# A nanobody against nucleoid-associated protein EIO64_14425

The target is EIO64_14425, a nucleoid-associated protein from the Terrabacteria group of bacteria.

Target sequence: MGYSARRGFTNGSMKMTGAQRQAEMQARIQQMQEQVNAAQEAVEAQEFTASVGGGVVEAKVNGKKEVLAVTIKPEAVDPEDVEMLQDLVVSAVNEALRQAGEAMDKSIEQATGGLDLGAFGL

Starting nanobody: QVQLQESGGGLVQAGGSLRLSCAASGTISKILADGWYRQAPGKERELVAGIGLLDRTAYADSVKSRFTISRDNAKNTVYLQMNSLKPEDTAVYYCAALALGPNISLYWGQGTQVTVSS

In silico complex, binder last:
């Protein structure tokens, strides 16, 4: 209450809608917060899997970026070349984590509606 | 908490160029969107350019093709390249950031003056 109404009869130098603009912006941010929270929770519950070495090493992670499992086939294990196995595990885990990050970013962007910054005008 | 620091404003002749920078500092959360706004004397603040989480951009019609927004995530910095400047571009330019944290929050810089002389 108590706005200088720029659209009414108040001269243009008075801030007729400043507090109303702030309230509308806060309400939109709150609505966006709820949608983003839901999007994050949905992706956090998903699992992401990557395989390397033609399938001899597989990693599974969740959307919280926790590693859930690493599966190694016996043909990937050479006791005289441990470095190769290490490289395969790192590659599988990093790819699974990349997929999880991409899914999270896409989900958040969809929840924000492709964000139109014009709606945050003052 | 995020603090925004603008730089790069100043006096330039019509037809010239300026590059504005907006550096974010503090507890840096994921930035959902960044924007540049401007406010000329006696006018309302207006959106000039915005950039979203996946680098989608939007521009006001009055600056399209002359201004370019970009972001360097490694430096937490957003840029506004302003070419072919006109006297009507004279304004205080503000950067804004929509940050994801415990709550989504909108942050503003203090503003930097751009003056384009004829």
């Amino acid at each position: 209450m108590g706005y200088s109404a720029r659209r009414g009869f108040t001269n243009g130098s008075m801030k007729m809608t400043g507090a109303q603009r702030q309230a509308e912006m806060q309400a939109r941010i709150q609505q966006m917060q709820e949608q983003v929270n839901a999007a994050q929770e949905a992706v956090e519950a998903q699992e992401f899997t990557a395989s390397v070495g033609g399938g001899v090493v597989e990693a599974k992670v969740n959307g919280k970026k926790e590693v859930l499992a690493v599966t190694i086939k016996p043909e990937a294990v050479d006791p005289e070349d441990v470095e190769m196995l290490q490289d395969l595990v790192v590659s599988a885990v990093n790819e699974a984590l990349r997929q999880a990050g991409e899914a999270m970013d896409k989900s958040i962007e969809q929840a924000t509606g492709g964000l139109d910054l014009g709606a945050f005008g003052l | 908490q995020v603090q925004l620091q603008e730089s790069g404003g100043g006096l330039v002749q019509a037809g010239g160029s300026l590059r504005l920078s907006c550096a974010a500092s503090g507890t840096i959360s994921k930035i959902l969107a960044d924007g540049w706004y401007r406010q000329a004397p006696g006018k309302e603040r207006e959106l000039v350019a915005g950039i979203g989480l996946l680098d989608r951009t939007a521009y006001a019609d009055s600056v399209k093709s002359r201004f370019t927004i970009s972001r360097d995530n490694a430096k937490n910095t957003v840029y506004l390249q302003m070419n072919s400047l006109k006297p009507e571009d004279t304004a205080v330019y503000y950067c804004a950031a929509l940050a994801l944290g415990p709550n989504i929050s909108l942050y503003w810089g203090q503003g930097t003056q751009v003056t384009v002389s004829s």

The site is mostly helical, spanning the target's Met25 to Gln40 and Asp105 to Gly121. Numbering is sequential along each chain, not by an antibody scheme, and every swap is in the binder. All structures and binding effects here are computed, not measured in a laboratory.

## CDR3 and neighbouring loops

Leu98 rests on the target's Met32 and Phe120, while Asp34 grazes target Leu117 and Leu100 grazes target Val36, Gln40 and Ile108. With Asp34 to Asn, Leu98 to Asn and Leu100 to Phe, which word fits predicted binding: stronger or weaker?

Weaker, with no reliable placement on the target. Polar Asn98 may suit its greasy neighbours poorly, though no swap is isolated.

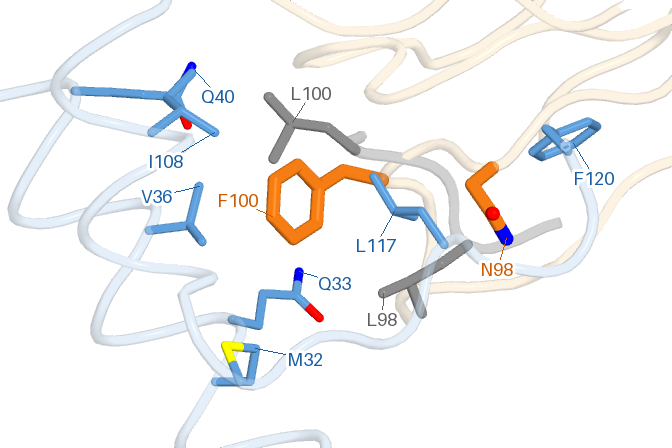
Leu100 to Phe and Leu98 to Asn near target Met32, Val36 and Phe120, with old side chains gray, new ones orange and target residues blue. Dashes in these pictures mark polar contacts in a single prediction; a bond that most other predictions lack is treated as absent in the text.

Leu54 lies against the target's Glu109, and Leu100 is at the interface's rim. Is the binder with Leu54 to Phe and Leu100 to Ala predicted weaker or stronger?

Weaker. Its position is too uncertain for contacts to explain why.

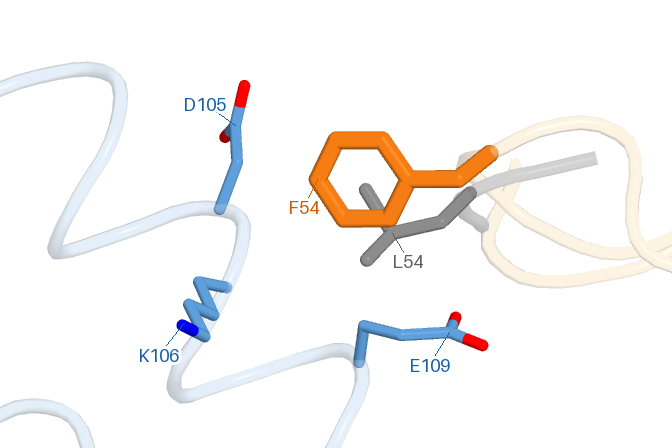
Leu54 to Phe beside target Asp105, Lys106 and Glu109.

Ile104 nestles among the target's Ile29, Met32, Gln33 and Val36, with a backbone hydrogen bond to Gln33. Would Ile104 to Thr, plus Leu100 to Tyr at the rim, leave predicted binding unaffected?

No, it drops, and no convincing arrangement emerges. Smaller, polar threonine may fill this hydrophobic patch less well.

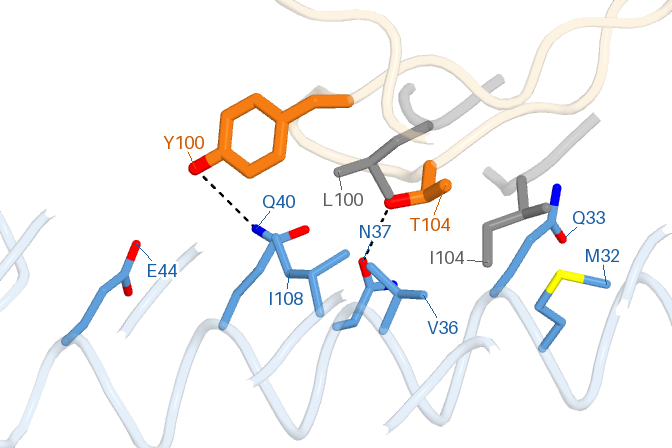
Ile104 to Thr and Leu100 to Tyr near target Met32, Gln33 and Val36.

Leu98, Ile104 and Leu106 together cover the target's Met25, Ile29, Met32, Val36 and Phe120. Suppose Leu98 to Thr, Ile104 to Val and Leu106 to Phe leave predicted binding about equal: true or false?

False; the variant is predicted to bind worse and has no dependable fit. Reshaping this much of the hydrophobic surface may spoil its match.

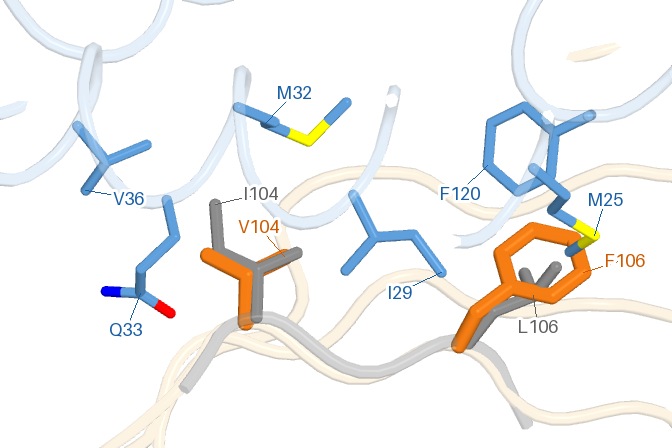
Ile104 to Val and Leu106 to Phe near target Met25, Met32 and Phe120.

Lys30 forms a salt bridge with the target's Asp105, and Ile104 sits on the helix around target Met32. Do Lys30 to Asp and Ile104 to Leu improve or spoil predicted binding?

They spoil it, leaving the placement unresolved. Asp30 would face a like charge, and leucine's different branching may also matter. The starting design remains the current lead.

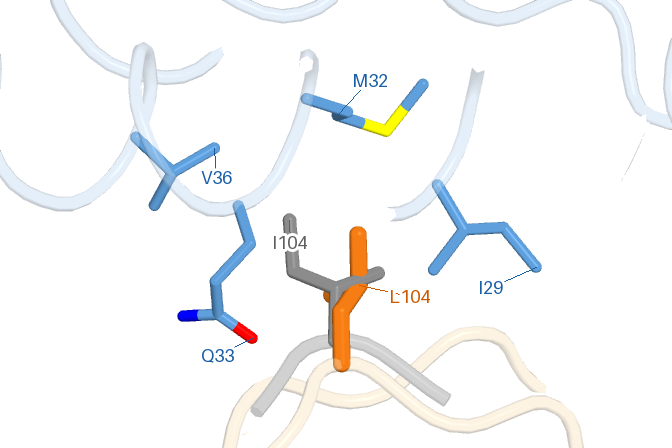
Ile104 to Leu among target Ile29, Met32, Gln33 and Val36.

## CDR2 and the interface's edges

Asp34 only brushes the target's Leu117, and Gly52 has no steady partner. Do Asp34 to Glu and Gly52 to Arg make predicted binding stronger or weaker?

Stronger, and both swaps enter the current lead. Arg52 forms a salt bridge with target Glu109, hydrogen-bonds to Thr112's backbone and leans on Leu117, while Glu34 makes no lasting contact. Arginine's reach and charge probably help, although it is not tested alone.

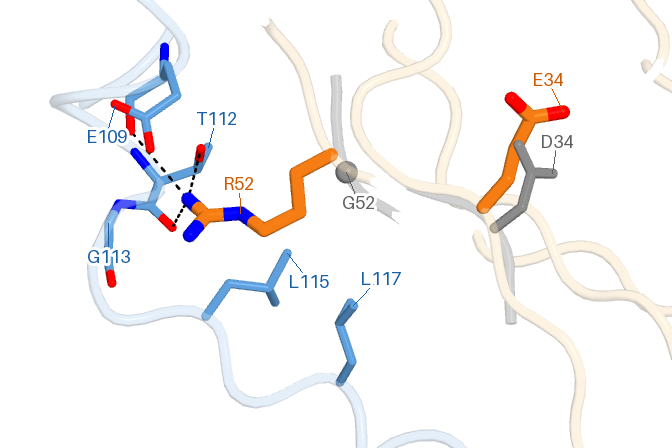
Gly52 to Arg and Asp34 to Glu near target Glu109, Thr112 and Leu117.

Ile28 has no regular target contact, and Asn103 skims the target's Gln33. Weaker or stronger in the prediction: the binder with Ile28 to Asp and Asn103 to Arg?

Neither; it is about equal and is not kept. Asp28 stays uninvolved and Arg103 still just skims Gln33, which may explain the tie.

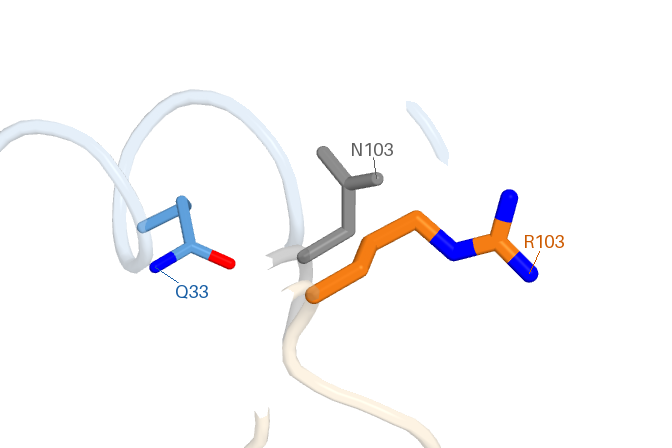
Asn103 to Arg beside target Gln33.

Ser105, near Asn103, has no steady target partner. Is it true that Asn103 to Arg with Ser105 to Gly leaves predicted binding unaffected?

No, it falls. Neither position gains a contact, and the binder's Arg56 stops packing against target Glu109, but the cause is unclear.

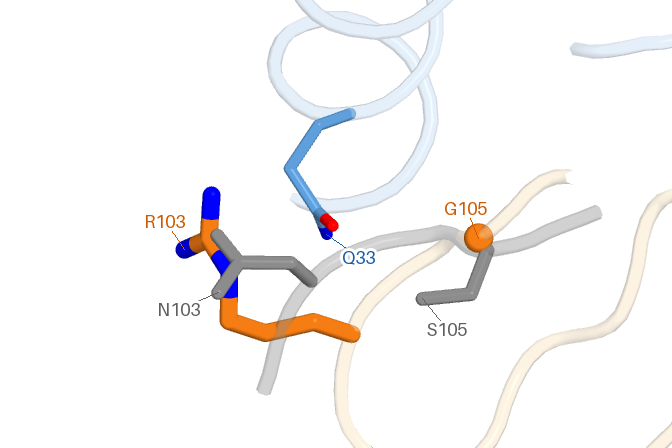
Asn103 to Arg and Ser105 to Gly, with target Gln33.

Leu53 presses on the target's Ile108 and Glu109, and Leu54 on its Lys106 and Glu109. True or false: the variant with Leu53 to Ile and Leu54 to Phe is predicted to match the current lead?

False; it is predicted to bind worse. Phe54 keeps its partners, but Ile53 and the binder's Lys30 lose target Ile108. New contacts with target Leu122 apparently do not compensate.

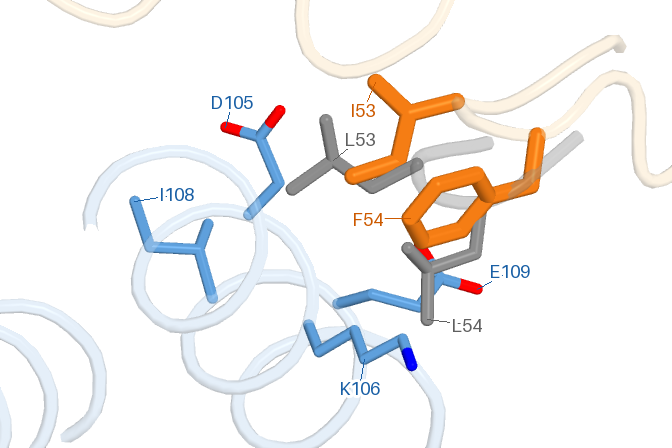
Leu53 to Ile and Leu54 to Phe beside target Lys106, Ile108 and Glu109.

## Around the target's Ile108 and Glu109

Leu32 lightly touches the target's Ile108, which Leu53 covers along with Glu109. Do Leu32 to Asp and Leu53 to Asn help or harm predicted binding?

They harm it greatly, and no trustworthy complex emerges. The pair plausibly strips hydrophobic cover from Ile108 and brings negative charge to an acidic helix.

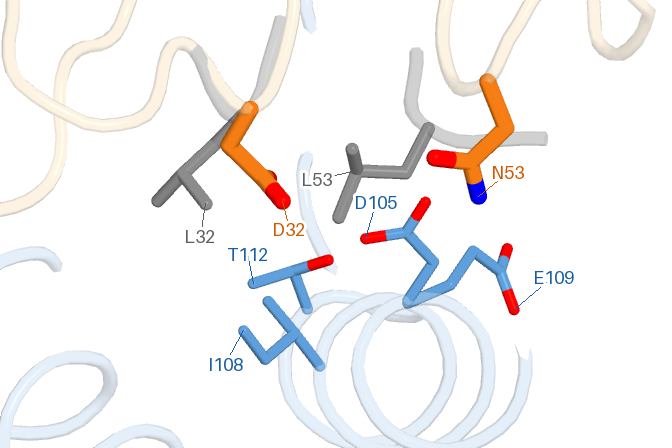
Leu53 to Asn and Leu32 to Asp, overlaid on the earlier design's pose, near target Asp105, Ile108 and Glu109.

Lys30 pairs with the target's Asp105 and, like Leu53, contacts its Ile108; Leu106 meets target Phe120. After Lys30 to Gly, Leu53 to Ile and Leu106 to Asn, is predicted binding stronger or weaker?

Much weaker, without a reliable placement. Giving up a salt bridge and hydrophobic packing together is a likely reason.

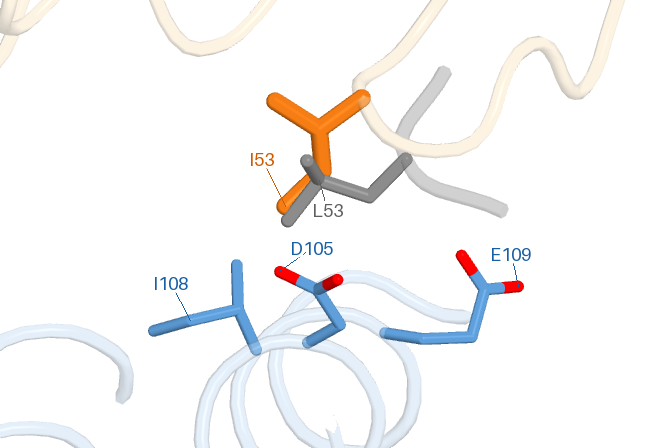
Leu53 to Ile beside target Asp105, Ile108 and Glu109.

Leu32 grazes the target's Ile108, while Gly50 and Ile51 graze its Leu117. Is the binder with Leu32 to Ile, Gly50 to Ser and Ile51 to Pro predicted weaker or stronger?

Far weaker, and its position is uncertain. Such light contacts explain little, but proline could distort the strand leading to Arg52.

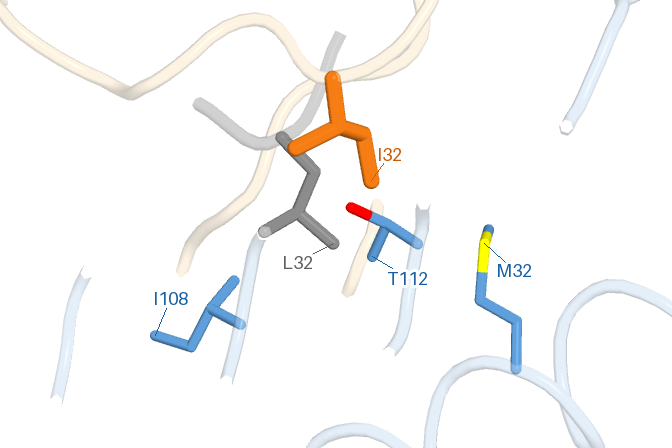
Leu32 to Ile near target Met32, Ile108 and Thr112.

Arg52 engages the target's Glu109, Thr112 and Leu117, and Leu106 rests on its Phe120. Would Arg52 to Leu and Leu106 to Phe leave predicted binding unaffected?

No, it drops sharply. Phe106 still meets Phe120, and Leu52 lies on target Leu115 and Leu117, but both Arg52's and Arg56's salt bridges to Glu109 vanish. Those lost polar contacts probably matter most.

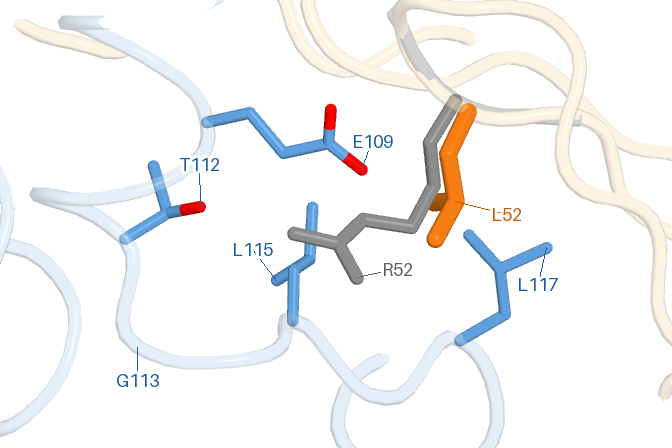
Arg52 to Leu near target Glu109, Thr112, Leu115 and Leu117.

Arg56 packs against the target's Glu109 and pairs with its charge; Ser105 has no steady partner. Suppose Arg56 to Glu with Ser105 to Gly leaves predicted binding about equal: true or false?

False; the variant is predicted to bind better and becomes the current lead. Gly105 makes no steady contact, and Glu56 sits near Glu109's like charge, so the contacts explain the gain poorly. Arg52 now also packs on Glu109, perhaps freed from a competing arginine.

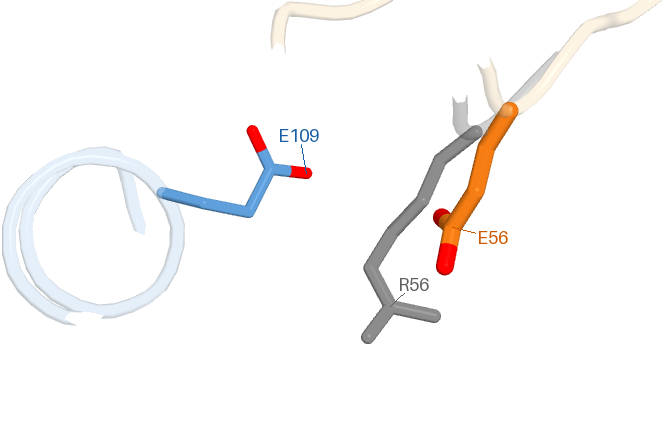
Arg56 to Glu beside target Glu109.

## CDR1 and CDR3

Ala33 brushes the target's Leu115 and Leu117, Ala58 has no steady contact, and Asn103 skims target Gln33. Do Ala33 to Met, Ala58 to Thr and Asn103 to Arg improve or spoil predicted binding?

They improve it, and all join the current lead. Met33 reaches target Leu117 and Phe120, Arg103 hydrogen-bonds to target Gln30, and Thr58 stays uninvolved. Methionine plausibly fills hydrophobic space, but the credit cannot be divided.

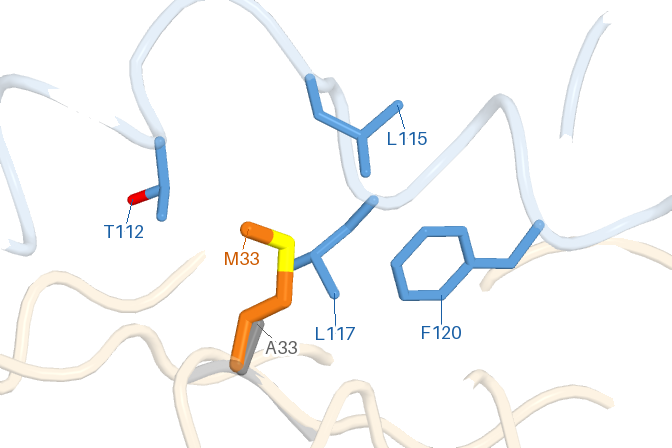
Ala33 to Met near target Leu115, Leu117 and Phe120.

Leu32 lightly touches the target's Ile108, Glu109 and Thr112, and Arg103 bonds to its Gln30. With Leu32 to Gln and Arg103 to Tyr, is predicted binding stronger or weaker?

Much weaker. Gln32 hydrogen-bonds to target Glu109 and Thr112, but Tyr103 loses Gln30 and only grazes Gln33. The new bonds may not repay the cost of burying a polar group.

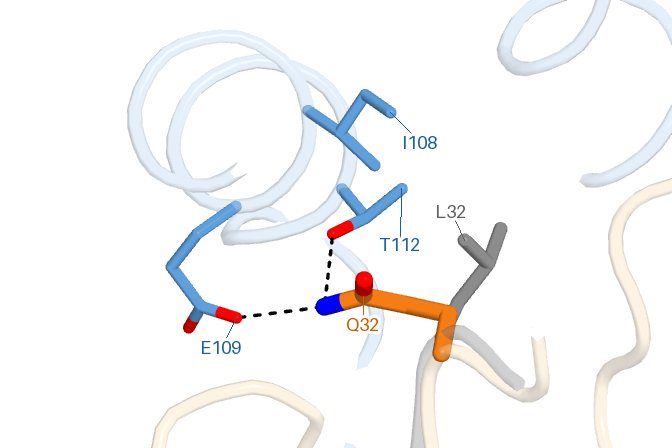
Leu32 to Gln beside target Ile108, Glu109 and Thr112.

## The whole interface

The best design carries Ala33 to Met, Asp34 to Glu, Gly52 to Arg, Arg56 to Glu, Ala58 to Thr, Asn103 to Arg and Ser105 to Gly. It is predicted to bind far better than the start, with moderate confidence in the interface.

Final nanobody: QVQLQESGGGLVQAGGSLRLSCAASGTISKILMEGWYRQAPGKERELVAGIRLLDETTYADSVKSRFTISRDNAKNTVYLQMNSLKPEDTAVYYCAALALGPRIGLYWGQGTQVTVSS

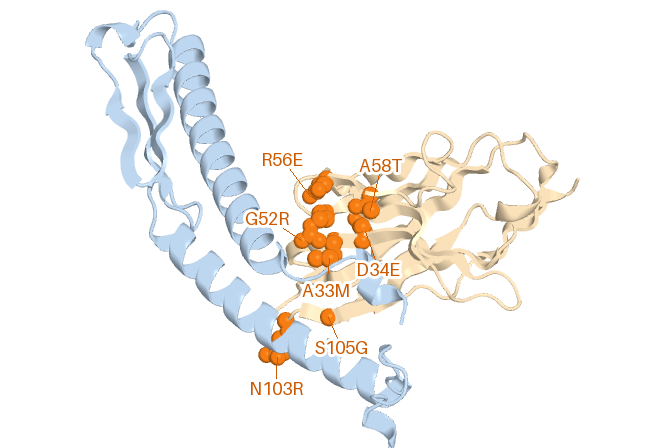
The final complex, with the target pale blue, the binder pale orange and side chains changed from the start as orange spheres.

The predictions favor hydrophobic side chains at both ends of the site. The binder's Leu98 and Ile104 cover the helix around target Met32, while its Met33, Tyr37, Leu47, Leu106 and Trp108 gather around target Leu117 and Phe120. Along the acidic helix, they favor the binder's Lys30 facing Asp105, Arg52 reaching Glu109 and Thr112, and leucines at 53 and 54. Positive charge is not needed everywhere, since the best design has Glu56.

Judging from combined swaps, the predictions discourage replacing Lys30 or Arg52, reshaping Ile104, placing proline at 51, or putting polar side chains at binder positions 32, 53, 98 and 106.